# Designing a nanobody against a SAM domain-containing protein from Strongyloididae

Target sequence: MSRPYKINFHRPMCFWNANEVEAWLKIKKPKLALRYSGIFINNYVTGRVLVDLTEADLAEIGVNNHEERQELLVEIKKGRLTSDLDEMMKLKDI

Starting nanobody (the binder), numbered sequentially along the chain: DVQLQESGGGLVQAGGSLRLSCAASGSDSFFFKMGWWRQAPGKEREFVARIIGGPNTKLADSVKGRFTISIDSAENTLALQMNRLKPEDTAVYYCFAREGVEYWGQGTQVTVSS

In silico complex, binder last:
Amino acid sequence: MSRPYKINFHRPMCFWNANEVEAWLKIKKPKLALRYSGIFINNYVTGRVLVDLTEADLAEIGVNNHEERQELLVEIKKGRLTSDLDEMMKLKDI
Amino acid sequence: DVQLQESGGGLVQAGGSLRLSCAASGSDSFFFKMGWWRQAPGKEREFVARIIGGPNTKLADSVKGRFTISIDSAENTLALQMNRLKPEDTAVYYCFAREGVEYWGQGTQVTVSS
Repeated sequence: MSRPYKINFHRPMCFWNANEVEAWLKIKKPKLALRYSGIFINNYVTGRVLVDLTEADLAEIGVNNHEERQELLVEIKKGRLTSDLDEMMKLKDI
Repeated sequence: DVQLQESGGGLVQAGGSLRLSCAASGSDSFFFKMGWWRQAPGKEREFVARIIGGPNTKLADSVKGRFTISIDSAENTLALQMNRLKPEDTAVYYCFAREGVEYWGQGTQVTVSS
């Protein structure tokens, strides 16, 4: 019997450490992770940083392609929305 | 709550040097981006220098070769070494830090006399 297992994403995105951010990027956008996960680690992009990253921030750390910056920003926004919805569902269960 | 406190400003002759420091209180956290902006009388606030992570630095063209930005990891303070100061460097210098939310210090006056 296979066991589906979500790696360390139980808490809101803003509380992730840098390794959890890297793992998330590898899952969501493996091609971008191959190119940029080292940059994220070296610039200490934790979840707290990730949720408020701007396109300018991405350019400053070395994501020099506009399309790739937009792709990353879309994934970040989706992850924030997922985290917000999960927290709302927890409050509703009270 | 995070607060930033600048120090090291003052009056100096042209050609002289000053070292500004910025200490953070109320946080054990690493700041993603830290830096310095300045505002001269009657002018808009302008970028001076910033550091991201540890090695990723940028300086404004007007200060390249004269100013150096660094972090003292032992004291968790941001520093701006200002050499060969000019009267045009006269301004209030503001420390800036960002983890996600942006924080600003109250500013420290630097006055360079001719």

Every structure and binding effect described here comes from computation, not measurement.

## Round 1: V101G

Q: I'm tempted to drop V101G from the panel. Would that mean missing a better binder?

A: No, predicted binding is about the same. Neither valine nor glycine at this CDR3 position makes steady contact with the target. The binder's E99 gains a backbone hydrogen bond to target R48, with no evident benefit. The starting sequence remains the best design so far.

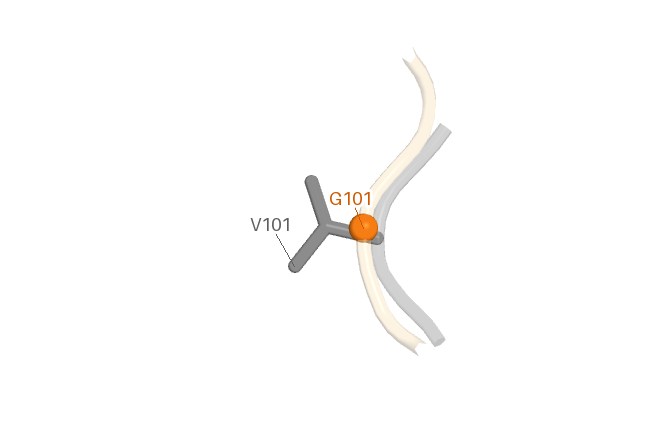
V101G, with the old side chain in gray and the new in orange; target residues, blue in the close-ups, are too distant to appear. Each close-up shows one of several predicted models, with close polar atoms joined by dashes; some don't hold up in repeat predictions, and the text doesn't count them.

## Round 2: F32S + G100D

Q: Is F32S + G100D a good or bad idea for binding?

A: Bad; predicted binding drops sharply. The binder's F32, in CDR1, rests against target V49, L53, D57 and I61, a largely hydrophobic patch that small, polar serine would cover poorly. In CDR3, G100 only grazes target D52, where a new aspartate could be repelled. The variant has no reliable pose, and either change could be responsible.

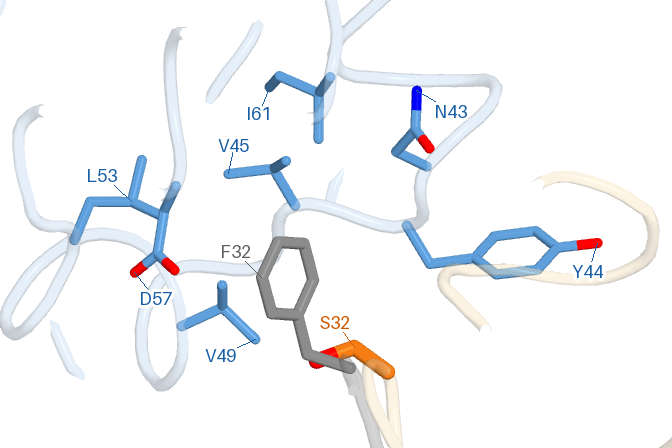
F32S laid onto the earlier pose, beside target N43, Y44, V45, V49, L53, D57 and I61.

## Round 3: R98P + G100A

Q: Is the effect of R98P + G100A on affinity enhancing, neutral or detrimental?

A: Strongly detrimental, by prediction. The binder's R98, in CDR3, forms a salt bridge with target D57 and a hydrogen bond to the backbone of target D52. Proline can supply neither, and alanine at 100 may restrict the loop. No dependable pose emerges.

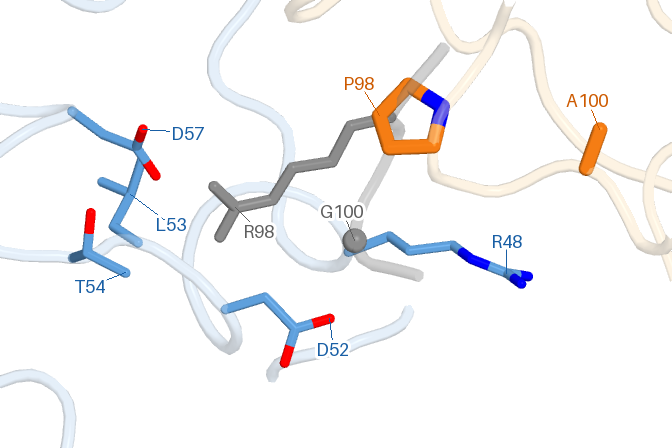
R98P + G100A near target R48, D52, L53, T54 and D57.

## Round 4: R98I + G100A

Q: Does R98I + G100A weaken binding?

A: Yes, greatly in the prediction, again leaving the pose uncertain. Isoleucine spares the backbone proline's constraint but still cannot pair with target D57. Losing arginine is a plausible common cause, though both rounds also contain G100A.

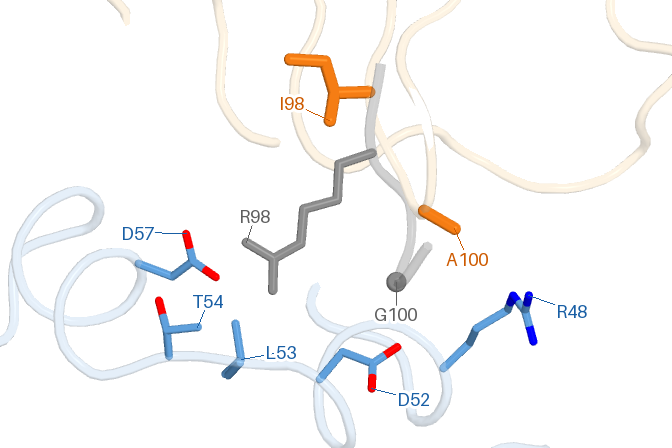
R98I + G100A near target R48, D52, L53, T54 and D57.

## Round 5: F32V + N56Y

Q: Would skipping F32V + N56Y mean missing a better binder?

A: No, predicted binding declines steeply, with no trustworthy pose. Valine is hydrophobic but has much less reach than the F32 ring. In CDR2, bulky tyrosine replaces an asparagine that hydrogen-bonds to the backbone of target E60. The two effects cannot be separated.

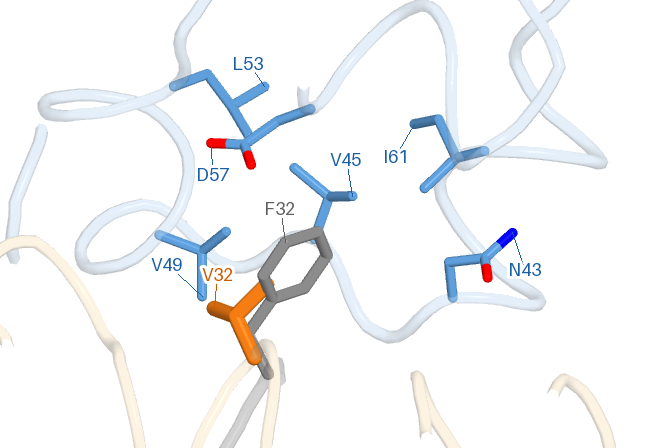
F32V laid onto the earlier pose, with target N43, V45, V49, L53, D57 and I61.

## Round 6: F30M + F32M

Q: F30M + F32M: good idea or bad?

A: Bad; expected affinity falls a long way, and the binder's placement is uncertain. In CDR1, F30 lies against target Y44 while F32 covers the hydrophobic patch. Flexible methionines keep the greasy character, so shape may matter at one or both positions.

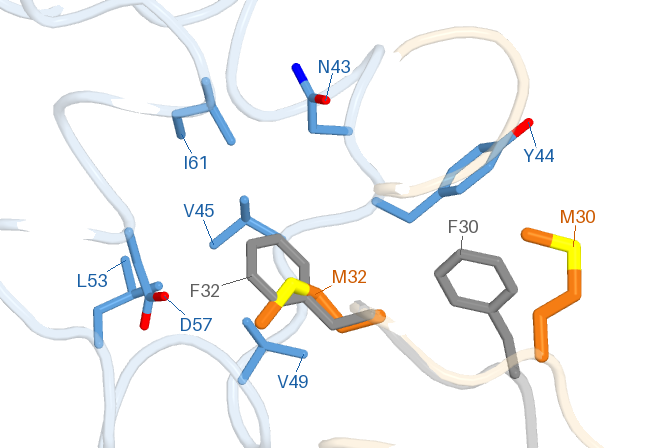
F30M + F32M laid onto the earlier pose, with target residues including Y44, V49, L53 and I61.

## Round 7: K33R + G100L

Q: How would you classify K33R + G100L: enhancing, neutral or detrimental?

A: Severely detrimental to predicted affinity. The binder's K33, in CDR1, forms salt bridges with target D57 and E60. Arginine keeps the charge but has a broader tip, while leucine adds bulk near target D52. Either might fit badly; without a reliable pose, the cause stays open.

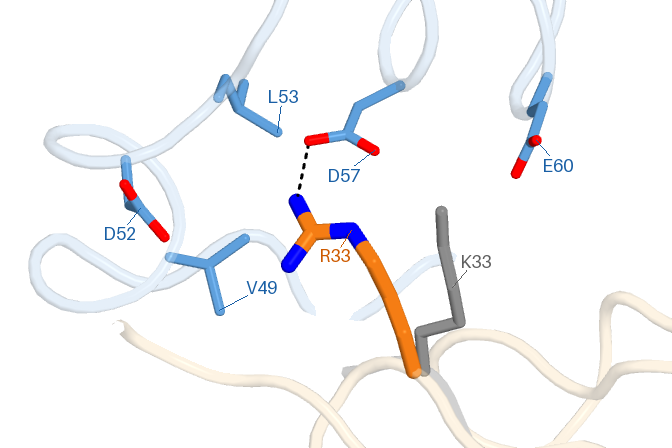
K33R with target V49, D52, L53, D57 and E60.

## Round 8: F32Q

Q: Does F32Q weaken binding?

A: Yes, predicted binding is far weaker. This single change is enough to leave no convincing pose. Glutamine's polar amide probably cannot replace a flat, nonpolar ring against target V49, L53 and I61.

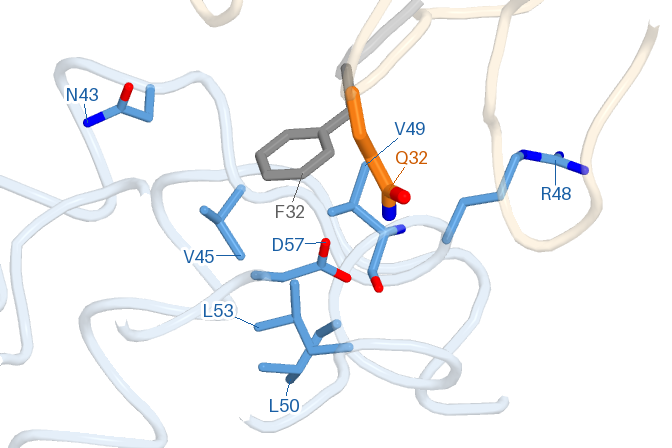
F32Q laid onto the earlier pose, with target residues including V49, L53 and D57.

## Round 9: F32D + I52Y

Q: If I leave out F32D + I52Y, do I miss a better binder?

A: No, computed binding declines, and the binder sits differently. Originally F32 covers the hydrophobic patch and I52, in CDR2, contacts target N43, E60 and I61. Now D32 just brushes target F9 and H10, while Y52 leans on target K90 and hydrogen-bonds to target D93. An aspartate would plausibly be unwelcome at the original site, beside target D57.

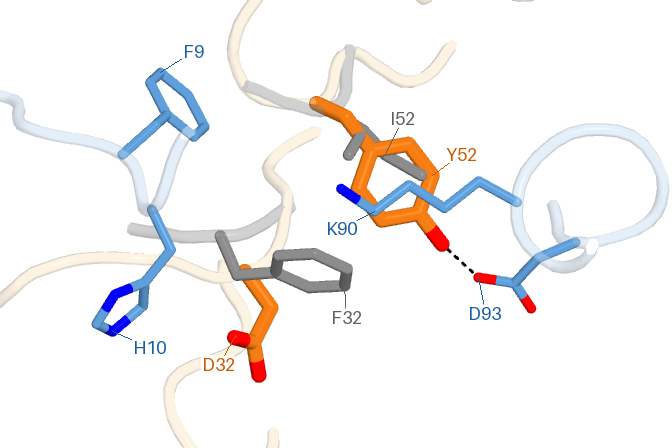
F32D + I52Y, with the old binder laid onto the new pose near target F9, H10, K90 and D93.

## Round 10: F30W + G54V

Q: Is F30W + G54V a good or bad idea?

A: Bad; predicted binding drops and the pose is doubtful. The binder's F30 rests on target Y44, which G54 in CDR2 also lightly touches. Enlarging both may crowd that tyrosine. The starting sequence is still the best design so far.

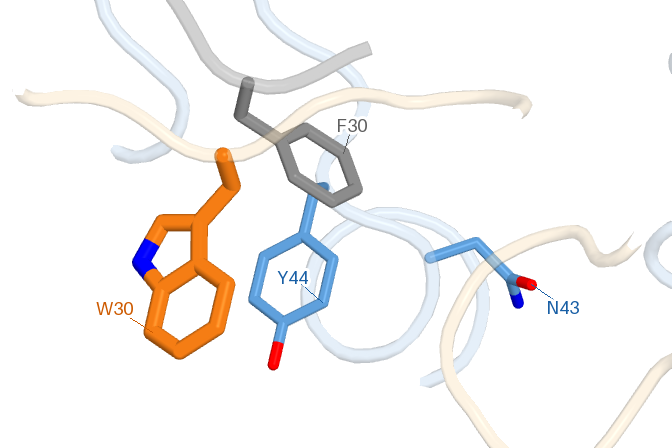
F30W beside target N43 and Y44.

## Round 11: F30P + V101G

Q: Is F30P + V101G enhancing, neutral or detrimental?

A: Enhancing, by prediction. Proline keeps the contact with target Y44, and G101 stays clear of the target. The binder's F32 gains target N43 but loses L53, and its E99 forms a backbone-to-backbone hydrogen bond with target V49. Since V101G alone was neutral, proline is the likelier contributor, perhaps by stiffening CDR1. Both changes carry forward into the best design so far.

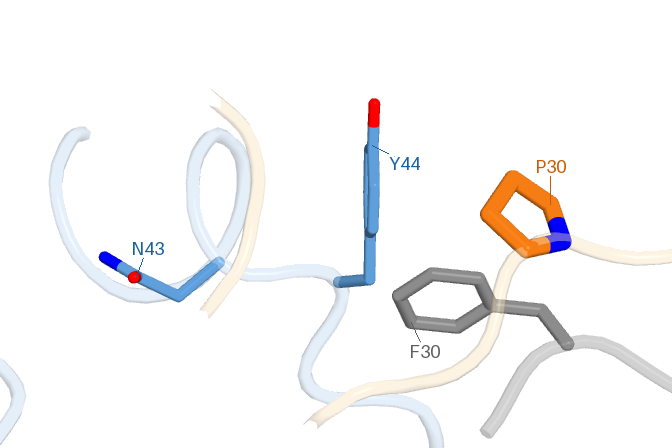
F30P beside target N43 and Y44.

## Round 12: I52L + E102Q

Q: Does I52L + E102Q weaken binding?

A: No, it is predicted to strengthen it. Leucine contacts target E60, giving up isoleucine's contacts with N43 and I61, while the binder's F32 regains target L53. Position 102, in CDR3, has no steady contact either way, though removing a negative charge may suit this acidic site. Neither change can be credited alone, and both are kept.

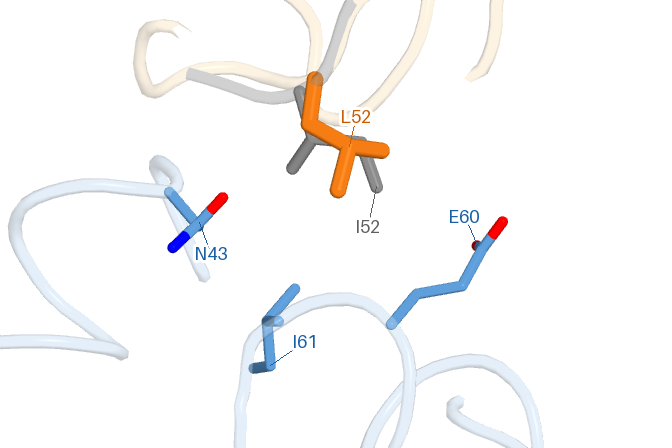
I52L with target N43, E60 and I61.

## Round 13: K33L

Q: I'm tempted to drop K33L. Would I miss a better binder?

A: No, predicted binding is far weaker than for the best design so far. Leucine loses lysine's salt bridges to target D57 and E60 and makes no steady contact in return. The backbone bond from binder E99 to target V49 also goes. This single change suggests that the acidic pair needs a positive partner.

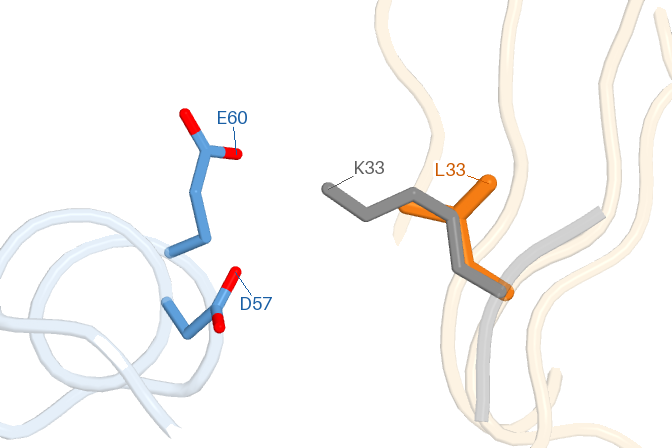
K33L facing target D57 and E60.

## Round 14: P30V

Q: P30V: good idea or bad for binding?

A: Bad; modelled affinity drops. Both residues lie against target Y44, so the contacts do not explain the difference. Proline's ring may hold the loop in a more suitable shape, and it stays.

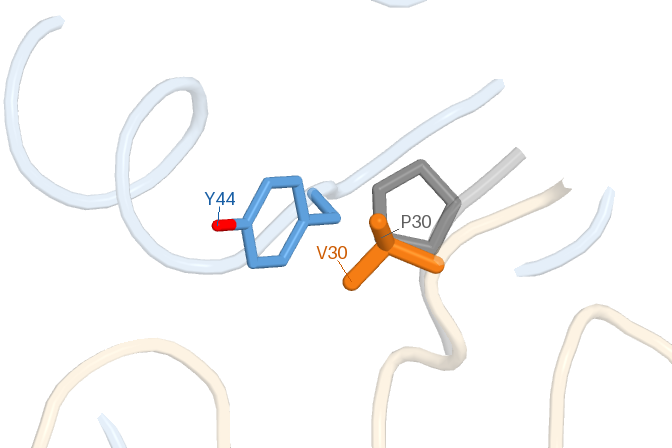
P30V beside target Y44.

## Round 15: P55G

Q: Would you call P55G enhancing, neutral or detrimental?

A: Enhancing for predicted affinity. Neither residue at this CDR2 position steadily touches the target, but the surroundings shift. The binder's G54 gains a backbone hydrogen bond to target N43, and its R50 now lies against target E60, already its salt-bridge partner. The hydrogen bonds from binder N56 to target E60 and binder E99 to target V49 are lost. Glycine's flexibility may let the loop settle better. P55G joins the best design so far.

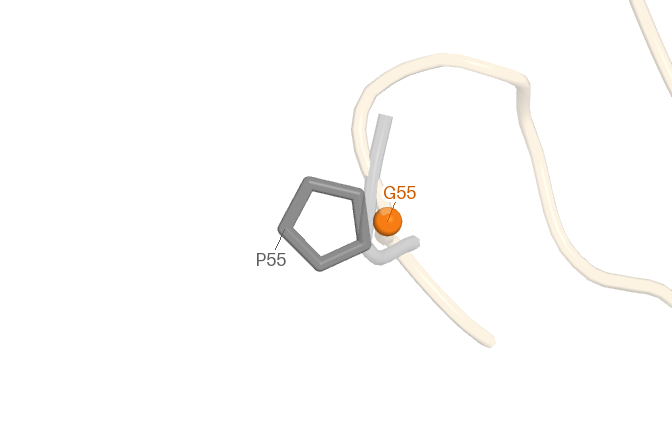
P55G, with no target residue near enough to draw.

## Round 16: F32I + L52K

Q: Does F32I + L52K weaken binding?

A: Yes, greatly by prediction, with no reliable pose. In the best design so far, F32 spans target N43, V45, V49, L53, D57 and I61, and L52 contacts target E60 and I61. Isoleucine lacks the ring's breadth, while lysine, though it could pair with E60, brings charge near hydrophobic I61. Either could be costly, and neither is kept.

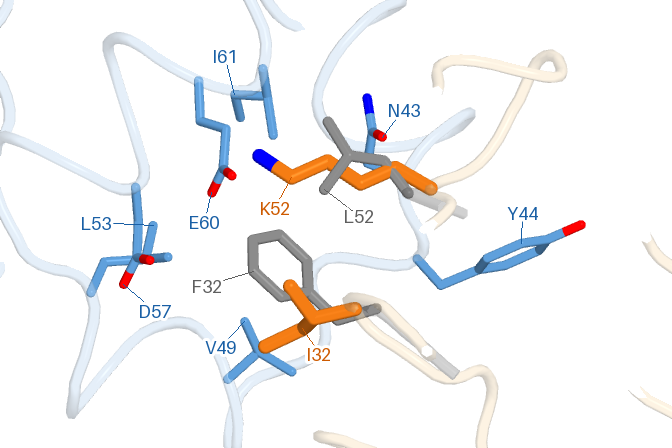
F32I + L52K laid onto the earlier pose, with target residues including V49, L53, E60 and I61.

## Round 17: L52S

Q: Would dropping L52S mean missing a better binder?

A: No, expected binding declines. Serine trades leucine's packing against target E60 and I61 for a hydrogen bond to target N43, and the binder's N56 regains its bond to the target E60 backbone. These polar gains apparently do not repay the lost packing, so leucine stays.

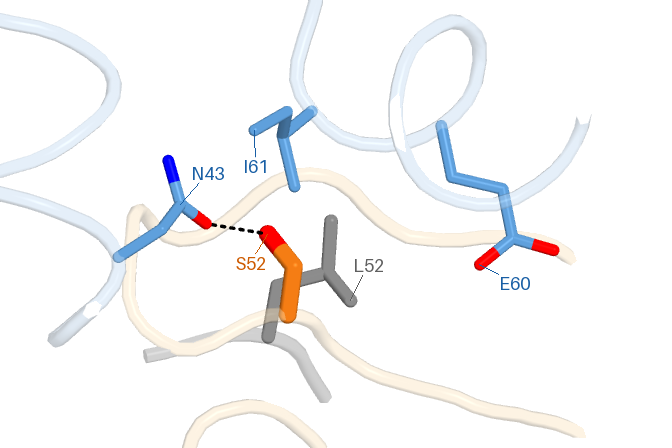
L52S with target N43, E60 and I61.

## The resulting design

The best design overall comes from round 15 and carries F30P + I52L + P55G + V101G + E102Q. It is predicted to bind far better than the start, and its interface is modelled with confidence.

Final sequence: DVQLQESGGGLVQAGGSLRLSCAASGSDSPFFKMGWWRQAPGKEREFVARILGGGNTKLADSVKGRFTISIDSAENTLALQMNRLKPEDTAVYYCFAREGGQYWGQGTQVTVSS

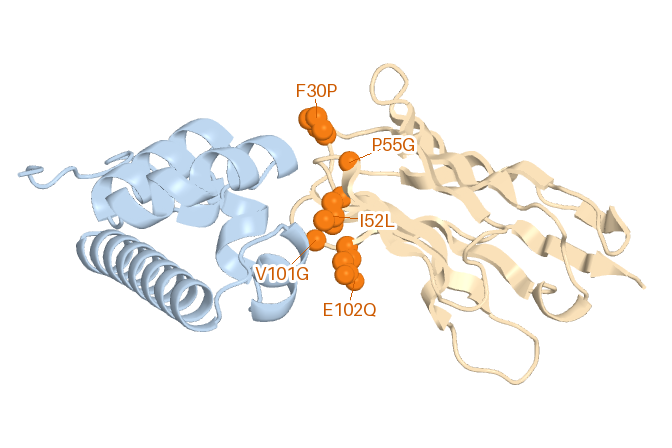
The final complex, with the target in pale blue, the binder in pale orange and the changed side chains as orange spheres.

## What this target wants from a binder

The predictions favor phenylalanine at binder position 32, covering the patch around target V45, V49, L53 and I61. They also favor positive charges facing the target's acidic residues: binder K33 pairs with D57 and E60, R50 with E60, and R98 with D57 and the D52 backbone. In the opposite arrangement, binder E99 pairs with target R48. R50 and E99 were never varied, so their roles rest on contacts alone.

Around this core, the predictions favor proline at binder position 30 against target Y44, leucine at 52 against target E60 and I61, and glycine at 55. In that setting, the backbone of binder G54 hydrogen-bonds to target N42 and N43.

They argue against replacing F32, removing the charge at 33, or shrinking 52 to serine. Replacing R98 or enlarging G54 or G100 also looks risky, although those changes were only tried in pairs.